Researcher: A lone tryptophan sits among the aromatic residues on the strands of our target, a CSD (cold-shock domain) containing protein. The binder is an antibody Fv.

Target: MAAVTGKVKWFSNVKGYGFIEQEGGQDIFVHYSVIEGEGYKTLSEGDVVRFEIVQGEKGPQATKVVRESQAADQKS

Starting Fv: VH: EVQLVESGAEVKKPGSSVKVSCKASGYTETRYAMHWVRQAPGQGLEWMGGIMSFIDATYYAQKFQGRVTITADESTSTAYMELSSLRSEDTAVYYCAREDISGKEPRTVWGQGTTVTVSS VL: QSALTQPASVSGSLGQSVTISCTGTSSDFGAESEFSWYQQHPGKAPNLMIYENFRLSGVSNRFSGSKSGNTASLTISGLQAEDEADYYCSSDIHLAHEVFGGGTKLTVL

Folding the sequences together gives this model.
């Protein structure tokens, strides 16, 4: 599966899940367990992420999620 | 329009098990959490655990770890909670509650409750 | 496990306002905690009223929720007889684990 880029629509750190915005389609579910990286595996609204989509009987889900930039981040 | 119908009341002896079912109807969304909450007579609500079957995730409150098993059968839209090694303290009404997680603001529907009485 | 603390009972007269508090008392609760409020009439299943400060569809605007730190508050204005019920707060902890407060019985005088 080719990786895609999307923007986090919302993510609840206390619940450990959220959704990534997909233009013209269903929002993509993301669970904290598929977020790669060190430390707390969290995302914030507006973060840009790279991920792969798994299409299953239960709808699209993200896997191999890597945060590329935070919404308020770094390259000001 | 989503309805949850739980299985009927049960009378059980100490040391046995009970399995309560919760059948959902009137919905198409598969990305949900199903919770199990009990309420002993005259007491408050106590969360037992939950399942998000679309990601194969099951969660148990520490108090019930080892005695409760929560499962779902997607082909029948039915969730199950099985509580083993029953004691008189397990006498309660057992609710299932379905949380639609597709939006930021959850919607929750409750079953009618299943009374489980544990007596010798 | 951590508990949410609510007063056991609160009372008010018809037309008055009351506030029910709910405080998370352990390190599991923080600024990101999300609180909900349920209403339960005798013999009925609980009903979700408030998620954070958002009222669910069909809930009277007499009900409002607020939060400061680890404490959530449910305010009911213009008390009516049908508001007499038990009220529970809840919050998620530890990645989708949930906990309920002990409940508050509201009496309308």
């Amino acid at each position: 599966m080719a990786a895609v880029t999307g923007k986090v629509k919302w993510f609840s750190n206390v619940k450990g899940y959220g959704f990534i915005e997909q233009e013209g389609g269903q929002d993509i579910f993301v669970h904290y367990s598929v977020i790669e990286g060190e430390g707390y595996k969290t995302l914030s609204e507006g973060d840009v992420v790279r991920f792969e989509i798994v299409q299953g009987e239960k709808g699209p889900q993200a896997t191999k999620v890597v945060r590329e930039s935070q919404a308020a981040d770094q390259k000001s | 329009e989503v309805q949850l119908v739980e299985s009927g009341a049960e009378v059980k002896k100490p040391g046995s098990s009970v399995k309560v079912s919760c059948k959902a109807s009137g919905y198409t969304e598969t990305r949900y959490a199903m919770h199990w909450v009990r309420q002993a007579p005259g007491q408050g609500l106590e969360w037992m655990g939950g399942i998000m079957s679309f990601i194969d995730a099951t969660y148990y409150a520490q108090k019930f770890q080892g005695r409760v098993t929560i499962t779902a059968d997607e082909s029948t839209s039915t969730a199950y909670m099985e509580l083993s090694s029953l004691r008189s303290e397990d006498t309660a009404v057992y609710y299932c509650a379905r949380e639609d997680i597709s939006g930021k603001e959850p919607r929750t529907v409750w079953g009618q409750g299943t009374t489980v009485t544990v007596s010798s | 496990q951590s508990a949410l603390t609510q007063p056991a009972s609160v009372s008010g007269s018809l037309g008055q306002s009351v506030t029910i508090s709910c405080t998370g008392t352990s390190s599991d609760f923080g600024a990101e905690s999300e609180f909900s409020w349920y209403q339960q009439h005798p013999g009925k299943a609980p009903n979700l009223m408030i998620y954070e400060n958002f009222r669910l569809s069909g809930v009277s605007n007499r009900f409002s929720g607020s939060k400061s730190g680890n404490t959530a508050s449910l305010t009911i204005s213009g008390l009516q007889a049908e508001d007499e019920a038990d009220y529970y707060c809840s919050s998620d902890i530890h990645l989708a684990h949930e906990v309920f407060g002990g409940g508050t019985k509201l009496t309308v005088l």

Modeller: Every structure and binding outcome here is predicted, with nothing measured. Numbering is sequential along each chain. H: and L: mark the binder's heavy and light chains, and unprefixed residues are the target's.

Researcher: What does H:Arg31Thr + H:Lys104His + L:Asp92Asn + L:Leu95Lys do?

Modeller: Predicted affinity holds steady, so the starting Fv remains the current lead. H:Thr31 loses arginine's hydrogen bond to the Asp27 backbone, and L:Asn92 cannot keep the Lys15 salt bridge. L:Lys95 trades a backbone bond with Val14 for bonds to Asn13, perhaps compensating. Either H:104 residue rests against Trp10.

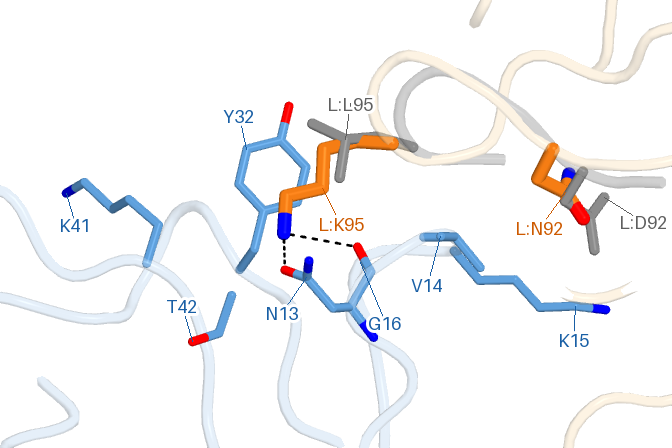
L:Leu95Lys + L:Asp92Asn near Asn13, Val14 and Lys15, with old side chains gray, new ones orange and target residues blue. In every panel, a dashed line is a polar contact in that particular model; the discussion ignores those that don't recur across predictions.

Researcher: And H:Arg31Asn + H:Lys104Pro?

Modeller: Predicted affinity decreases. The original residues contact Phe19, Asp27 and Trp10, but this design cannot be placed reliably on the target, so contacts cannot explain the decline.

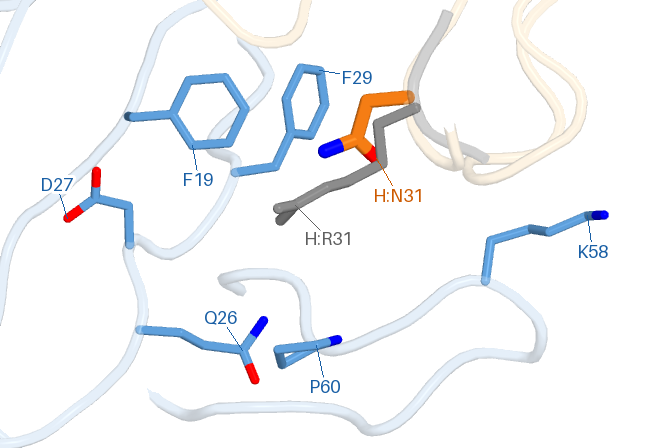
H:Arg31Asn near Phe19 and Asp27.

Researcher: What about H:Phe54Ile + H:Ser102Thr + L:Ser33Glu + L:Asn53Ser?

Modeller: Predicted affinity rises, making this the current lead. In CDR-H2, H:Ile54 keeps phenylalanine's contacts with Phe29 and Lys58 and its backbone bond to Gln61, and now also nestles against Gln61. In CDR-H3, H:Thr102 turns glancing contacts into a backbone bond to Trp10 and packing against Phe19. Either branched residue may fit more snugly. Neither light-chain position contacts the target consistently.

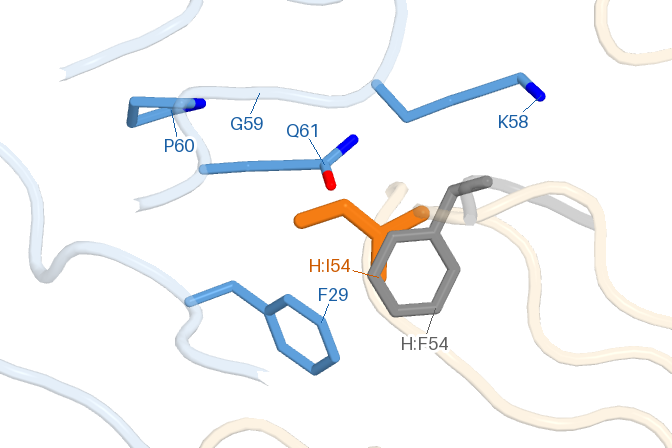
H:Phe54Ile beside Phe29, Lys58 and Gln61.

Researcher: How does H:Arg31Asn + H:Met52Leu + H:Thr102Ser + L:Asp92Val compare?

Modeller: Predicted affinity is about the same, and the current lead stays. L:Val92 swaps the salt bridge for nonpolar contact with Val14 and Lys15, while H:Leu52 keeps methionine's partners. Losing the bonds to Asp27 and Trp10 may offset any benefit.

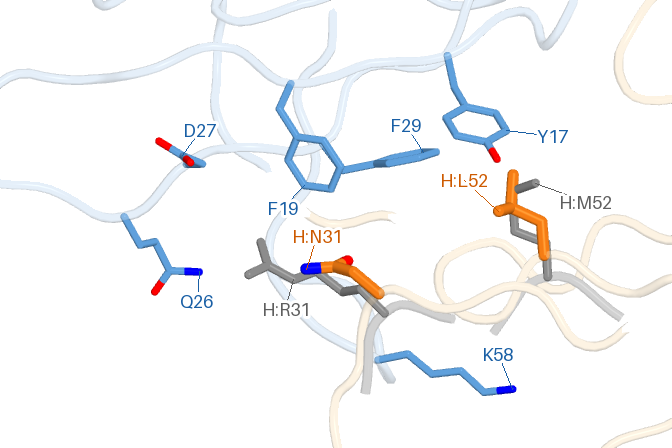
H:Arg31Asn + H:Met52Leu near Tyr17, Phe19 and Phe29.

Researcher: And just H:Met52Leu + L:Asp92Leu?

Modeller: Predicted affinity increases, and both carry forward. H:Leu52 still meets Tyr17 and Phe29. In CDR-L3, L:Leu92 lies against Lys15 instead of pairing with its charge, and L:Ala96 regains a backbone bond to Val14 that the starting Fv has. Lysine's long hydrocarbon stem plausibly suits leucine, though neither substitution is isolated.

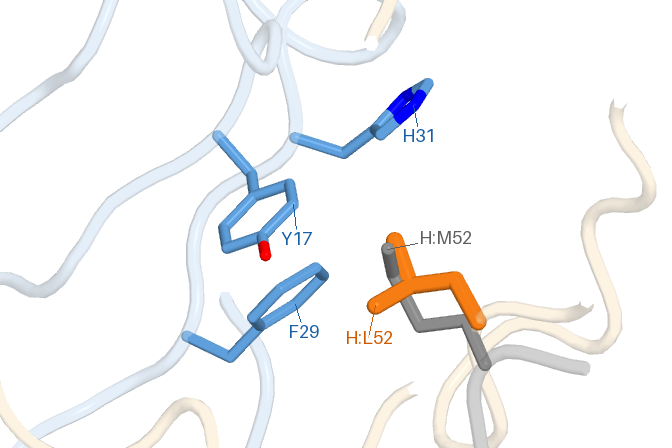
H:Met52Leu beside Tyr17 and Phe29.

Researcher: What follows from H:Asp56Pro + L:Tyr51Phe?

Modeller: Predicted affinity hardly moves, and neither is kept. Lys58 loses its salt bridge with H:Asp56 and its bonds with H:Thr30 and H:Ser53, while framework position L:51 stops grazing Lys15. The contacts do not explain why these losses are tolerated.

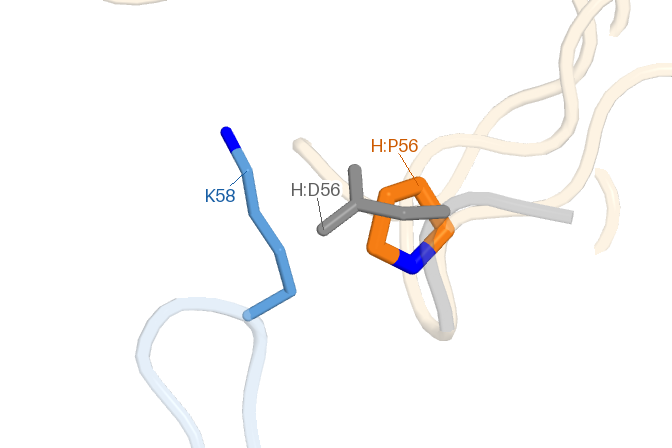
H:Asp56Pro near Lys58.

Researcher: How about H:Ala33Val + H:Gly103Thr + L:His94Pro + L:Leu95Ile?

Modeller: Predicted affinity rises, and this design becomes the current lead. L:Pro94 settles against Val14, which histidine only brushes, and may stiffen CDR-L3. However, L:Ile95 gives up a backbone bond to Val14 and close contact with Tyr32. H:Val33 and H:Thr103 merely skim Tyr17 and Trp10, respectively, so the source of the gain is uncertain.

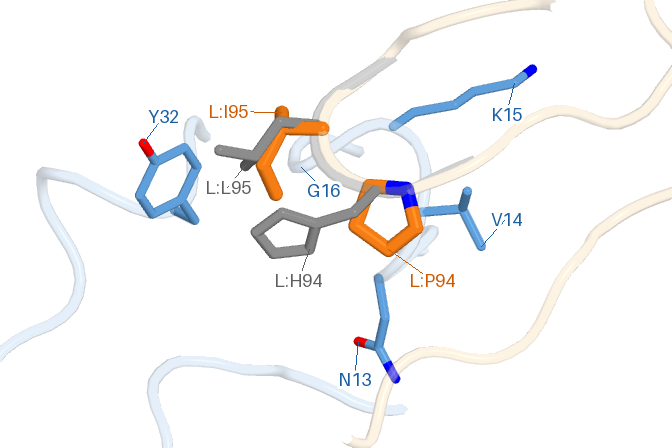
L:Leu95Ile + L:His94Pro near Val14 and Tyr32.

Researcher: And H:Ser53Arg + H:Ile54Leu + H:Ile101Leu + L:Leu92Asp?

Modeller: Predicted affinity falls sharply. H:Arg53 replaces a backbone bond to Lys58 with a nearby positive charge, probably repelling it. H:Leu54 loses Gln61, and H:Leu101 exchanges Phe29 for Trp10. Restoring the Lys15 salt bridge through L:Asp92 does not rescue the combination.

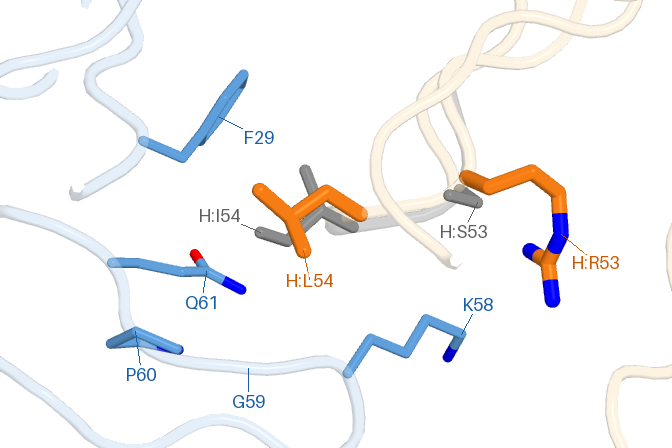
H:Ile54Leu + H:Ser53Arg near Phe29, Lys58 and Gln61.

Researcher: What does L:Tyr51Ile + L:Leu92His give?

Modeller: A decrease in predicted affinity. L:His92 touches Val14 and Lys15 as leucine does, and L:Ile51 loses only a faint Lys15 contact. The cost may be indirect: L:Glu34 loses its Ser12 hydrogen bond and Val14 contact, and H:Thr30 its bond to Lys58.

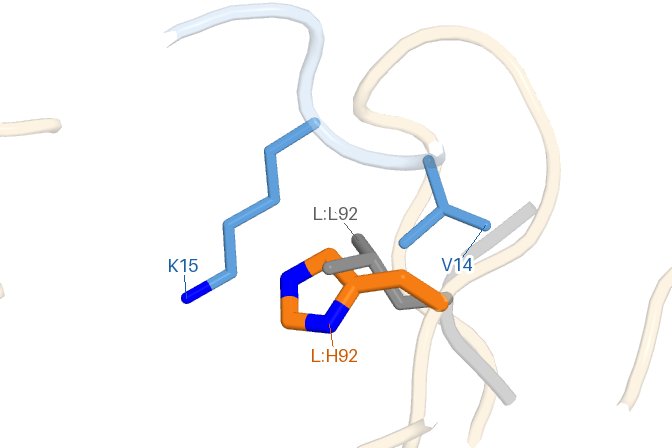
L:Leu92His beside Val14 and Lys15.

Researcher: What about H:Ser53Val + H:Ile55Trp + H:Asp56Phe + L:Tyr51Glu?

Modeller: Predicted affinity decreases steeply. H:Trp55 reaches beyond His31 to Phe29, Val34 and Gln61, but H:Val53 and H:Phe56 offer Lys58 only nonpolar contact in place of a backbone bond and salt bridge. Enclosing that charge without a partner may be costly. L:Glu51 makes no lasting contact, and L:Glu34 again lets go of Ser12 and Val14.

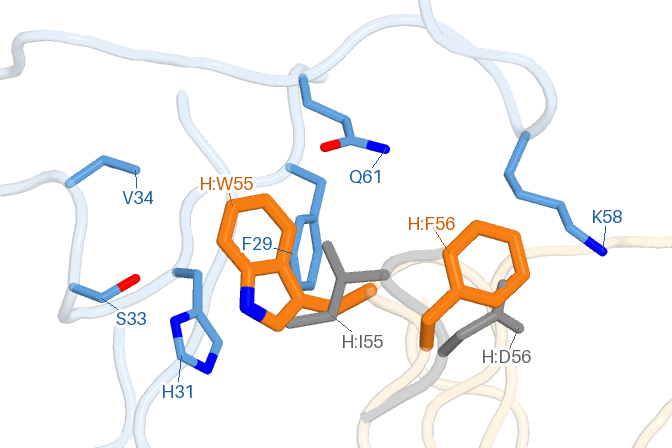
H:Ile55Trp + H:Asp56Phe near Phe29, His31 and Lys58.

Researcher: And H:Thr30Ser + H:Arg31Leu + H:Val33Ala + H:Thr102Ser?

Modeller: Here predicted affinity falls. In CDR-H1, H:Ser30 and H:Leu31 lose the bonds to the Lys58 and Asp27 backbones. The other two substitutions alter only marginal contacts, but H:Ile101 slips off Phe19 and Phe29, suggesting that its seating depends on surrounding residues.

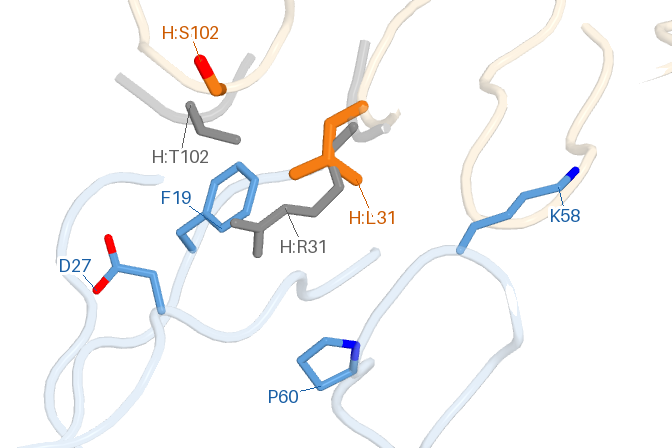
H:Arg31Leu + H:Thr102Ser near Phe19 and Asp27.

Researcher: How does H:Thr58Val + L:Ala96Met fare?

Modeller: Predicted affinity is essentially unchanged, so the current lead stands. L:Met96 keeps the Val14 backbone bond and Lys15 contact while reaching Tyr17, and H:58 stays off the target. Elsewhere, H:Tyr59 gains a bond to His31 as H:Arg31 loses its bond to Asp27, possibly an even trade.

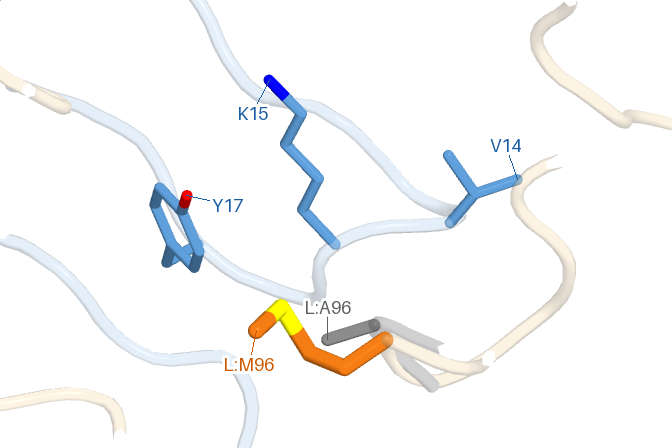
L:Ala96Met beside Val14, Lys15 and Tyr17.

Researcher: What happens with H:Arg31Glu + H:Ile101Phe + L:Glu34Tyr + L:Pro94Ile?

Modeller: There is a large fall in predicted affinity. H:Glu31 loses the Asp27 bond and may clash with that residue's negative charge. L:Tyr34 abandons Ser12 and Val14, and L:Ile94 scarcely reaches Val14. These losses seem to outweigh the Trp10 contact that H:Phe101 adds.

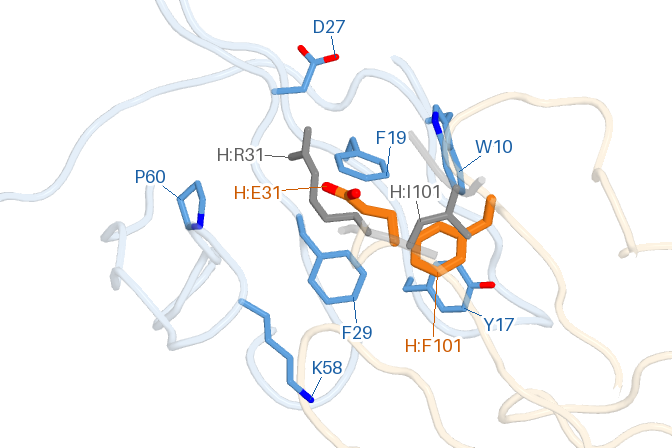
H:Ile101Phe + H:Arg31Glu near Trp10, Phe19 and Asp27.

Researcher: And H:Asp56Gln + H:Ile101Leu?

Modeller: Predicted affinity decreases greatly. Lys58 loses its salt bridge and its bond with H:Ser53, while H:Leu101 retains Tyr17, Phe19 and Phe29. The earlier H:Asp56Pro design tolerates similar losses, which casts suspicion on leucine's different branching, though the contacts do not settle it.

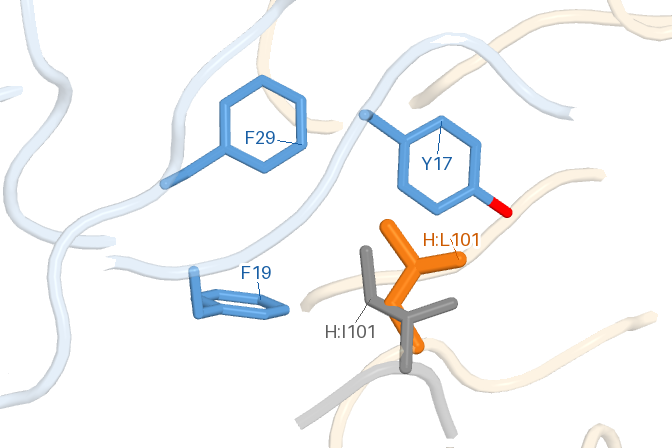
H:Ile101Leu beside Tyr17, Phe19 and Phe29.

Researcher: What of H:Arg31Ser + L:Glu32Arg + L:Tyr51Glu + L:Ile93Val?

Modeller: Predicted affinity falls. The short H:Ser31 loses Asp27 and most of its Phe19 contact, while L:32 and L:93 remain peripheral. L:Glu51 forms a salt bridge with Lys15, apparently too little when H:Thr30 and L:Glu34 also lose their hydrogen bonds and L:Pro94 its hold on Val14.

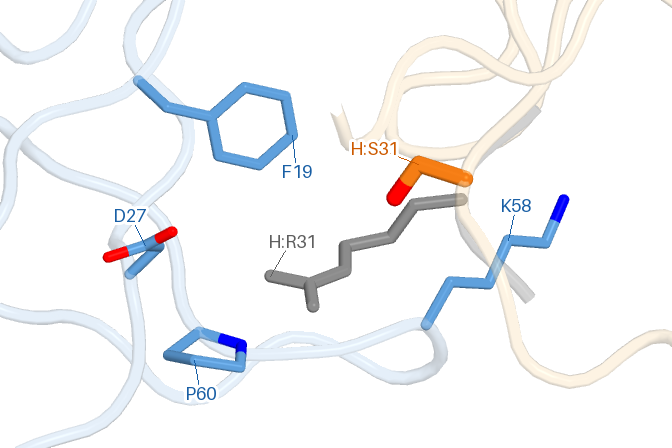
H:Arg31Ser near Phe19 and Asp27.

Researcher: And H:Ser53Asp + H:Ile101Trp + L:Glu32Leu + L:Leu92Ile?

Modeller: Predicted affinity decreases. H:Asp53 adds a salt bridge to Lys58, L:Ile92 keeps leucine's partners, and L:Leu32 sheds only a faint Val14 contact. The likelier cost is bulky H:Trp101 gaining Trp10 while leaving Phe19 and Phe29, along with H:Ile54 losing its Gln61 bond.

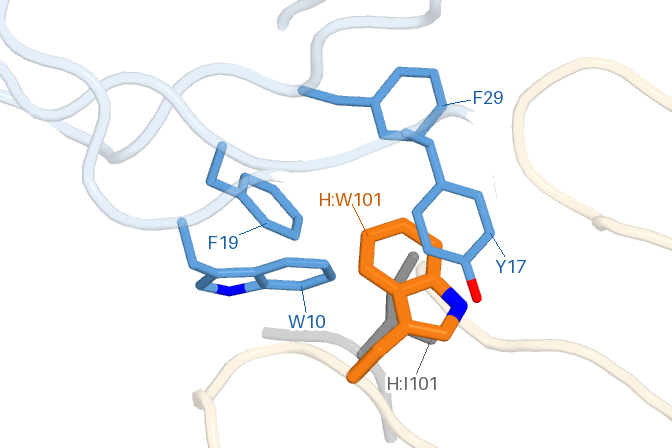
H:Ile101Trp near Trp10, Tyr17, Phe19 and Phe29.

Researcher: Which design is best overall?

Modeller: The current lead, whose predicted affinity is far above the start's, with moderate confidence in the modelled interface. It carries H:Ala33Val + H:Met52Leu + H:Phe54Ile + H:Ser102Thr + H:Gly103Thr + L:Ser33Glu + L:Asn53Ser + L:Asp92Leu + L:His94Pro + L:Leu95Ile.

Final Fv: VH: EVQLVESGAEVKKPGSSVKVSCKASGYTETRYVMHWVRQAPGQGLEWMGGILSIIDATYYAQKFQGRVTITADESTSTAYMELSSLRSEDTAVYYCAREDITTKEPRTVWGQGTTVTVSS VL: QSALTQPASVSGSLGQSVTISCTGTSSDFGAEEEFSWYQQHPGKAPNLMIYESFRLSGVSNRFSGSKSGNTASLTISGLQAEDEADYYCSSLIPIAHEVFGGGTKLTVL

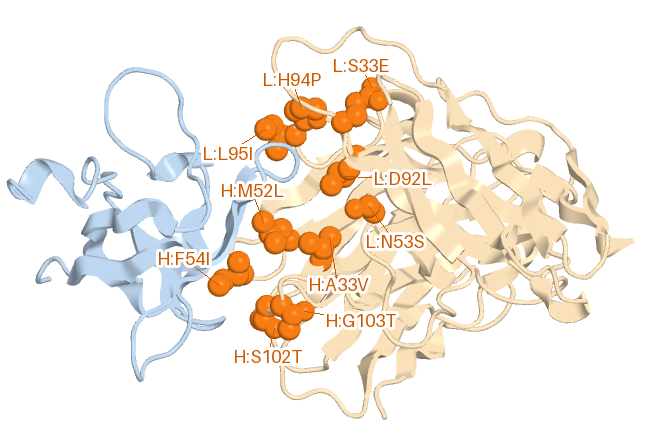
The whole final complex, with the target pale blue, the binder pale orange and side chains that differ from the start as orange spheres.

Researcher: What does this target want from a binder?

Modeller: The predictions favor medium-sized aliphatic side chains on its aromatic face: H:Ile101 across Tyr17, Phe19 and Phe29, flanked by H:Leu52 and H:Ile54. At Val14 and Lys15 they favor nonpolar L:Leu92 and L:Pro94, with a backbone bond from L:Ala96. Polar partners complete the site: H:Arg31 for Asp27, L:Glu34 for Ser12, H:Glu99 for Lys15, and H:Thr30, H:Ser53 and H:Asp56 for Lys58.

Because the substitutions come in groups, each preference is an inference. The predictions argue against replacing H:Ile101, even to reach Trp10, against crowding Lys58 with positive or bulky nonpolar side chains, and against pulling L:Glu34 away from Ser12.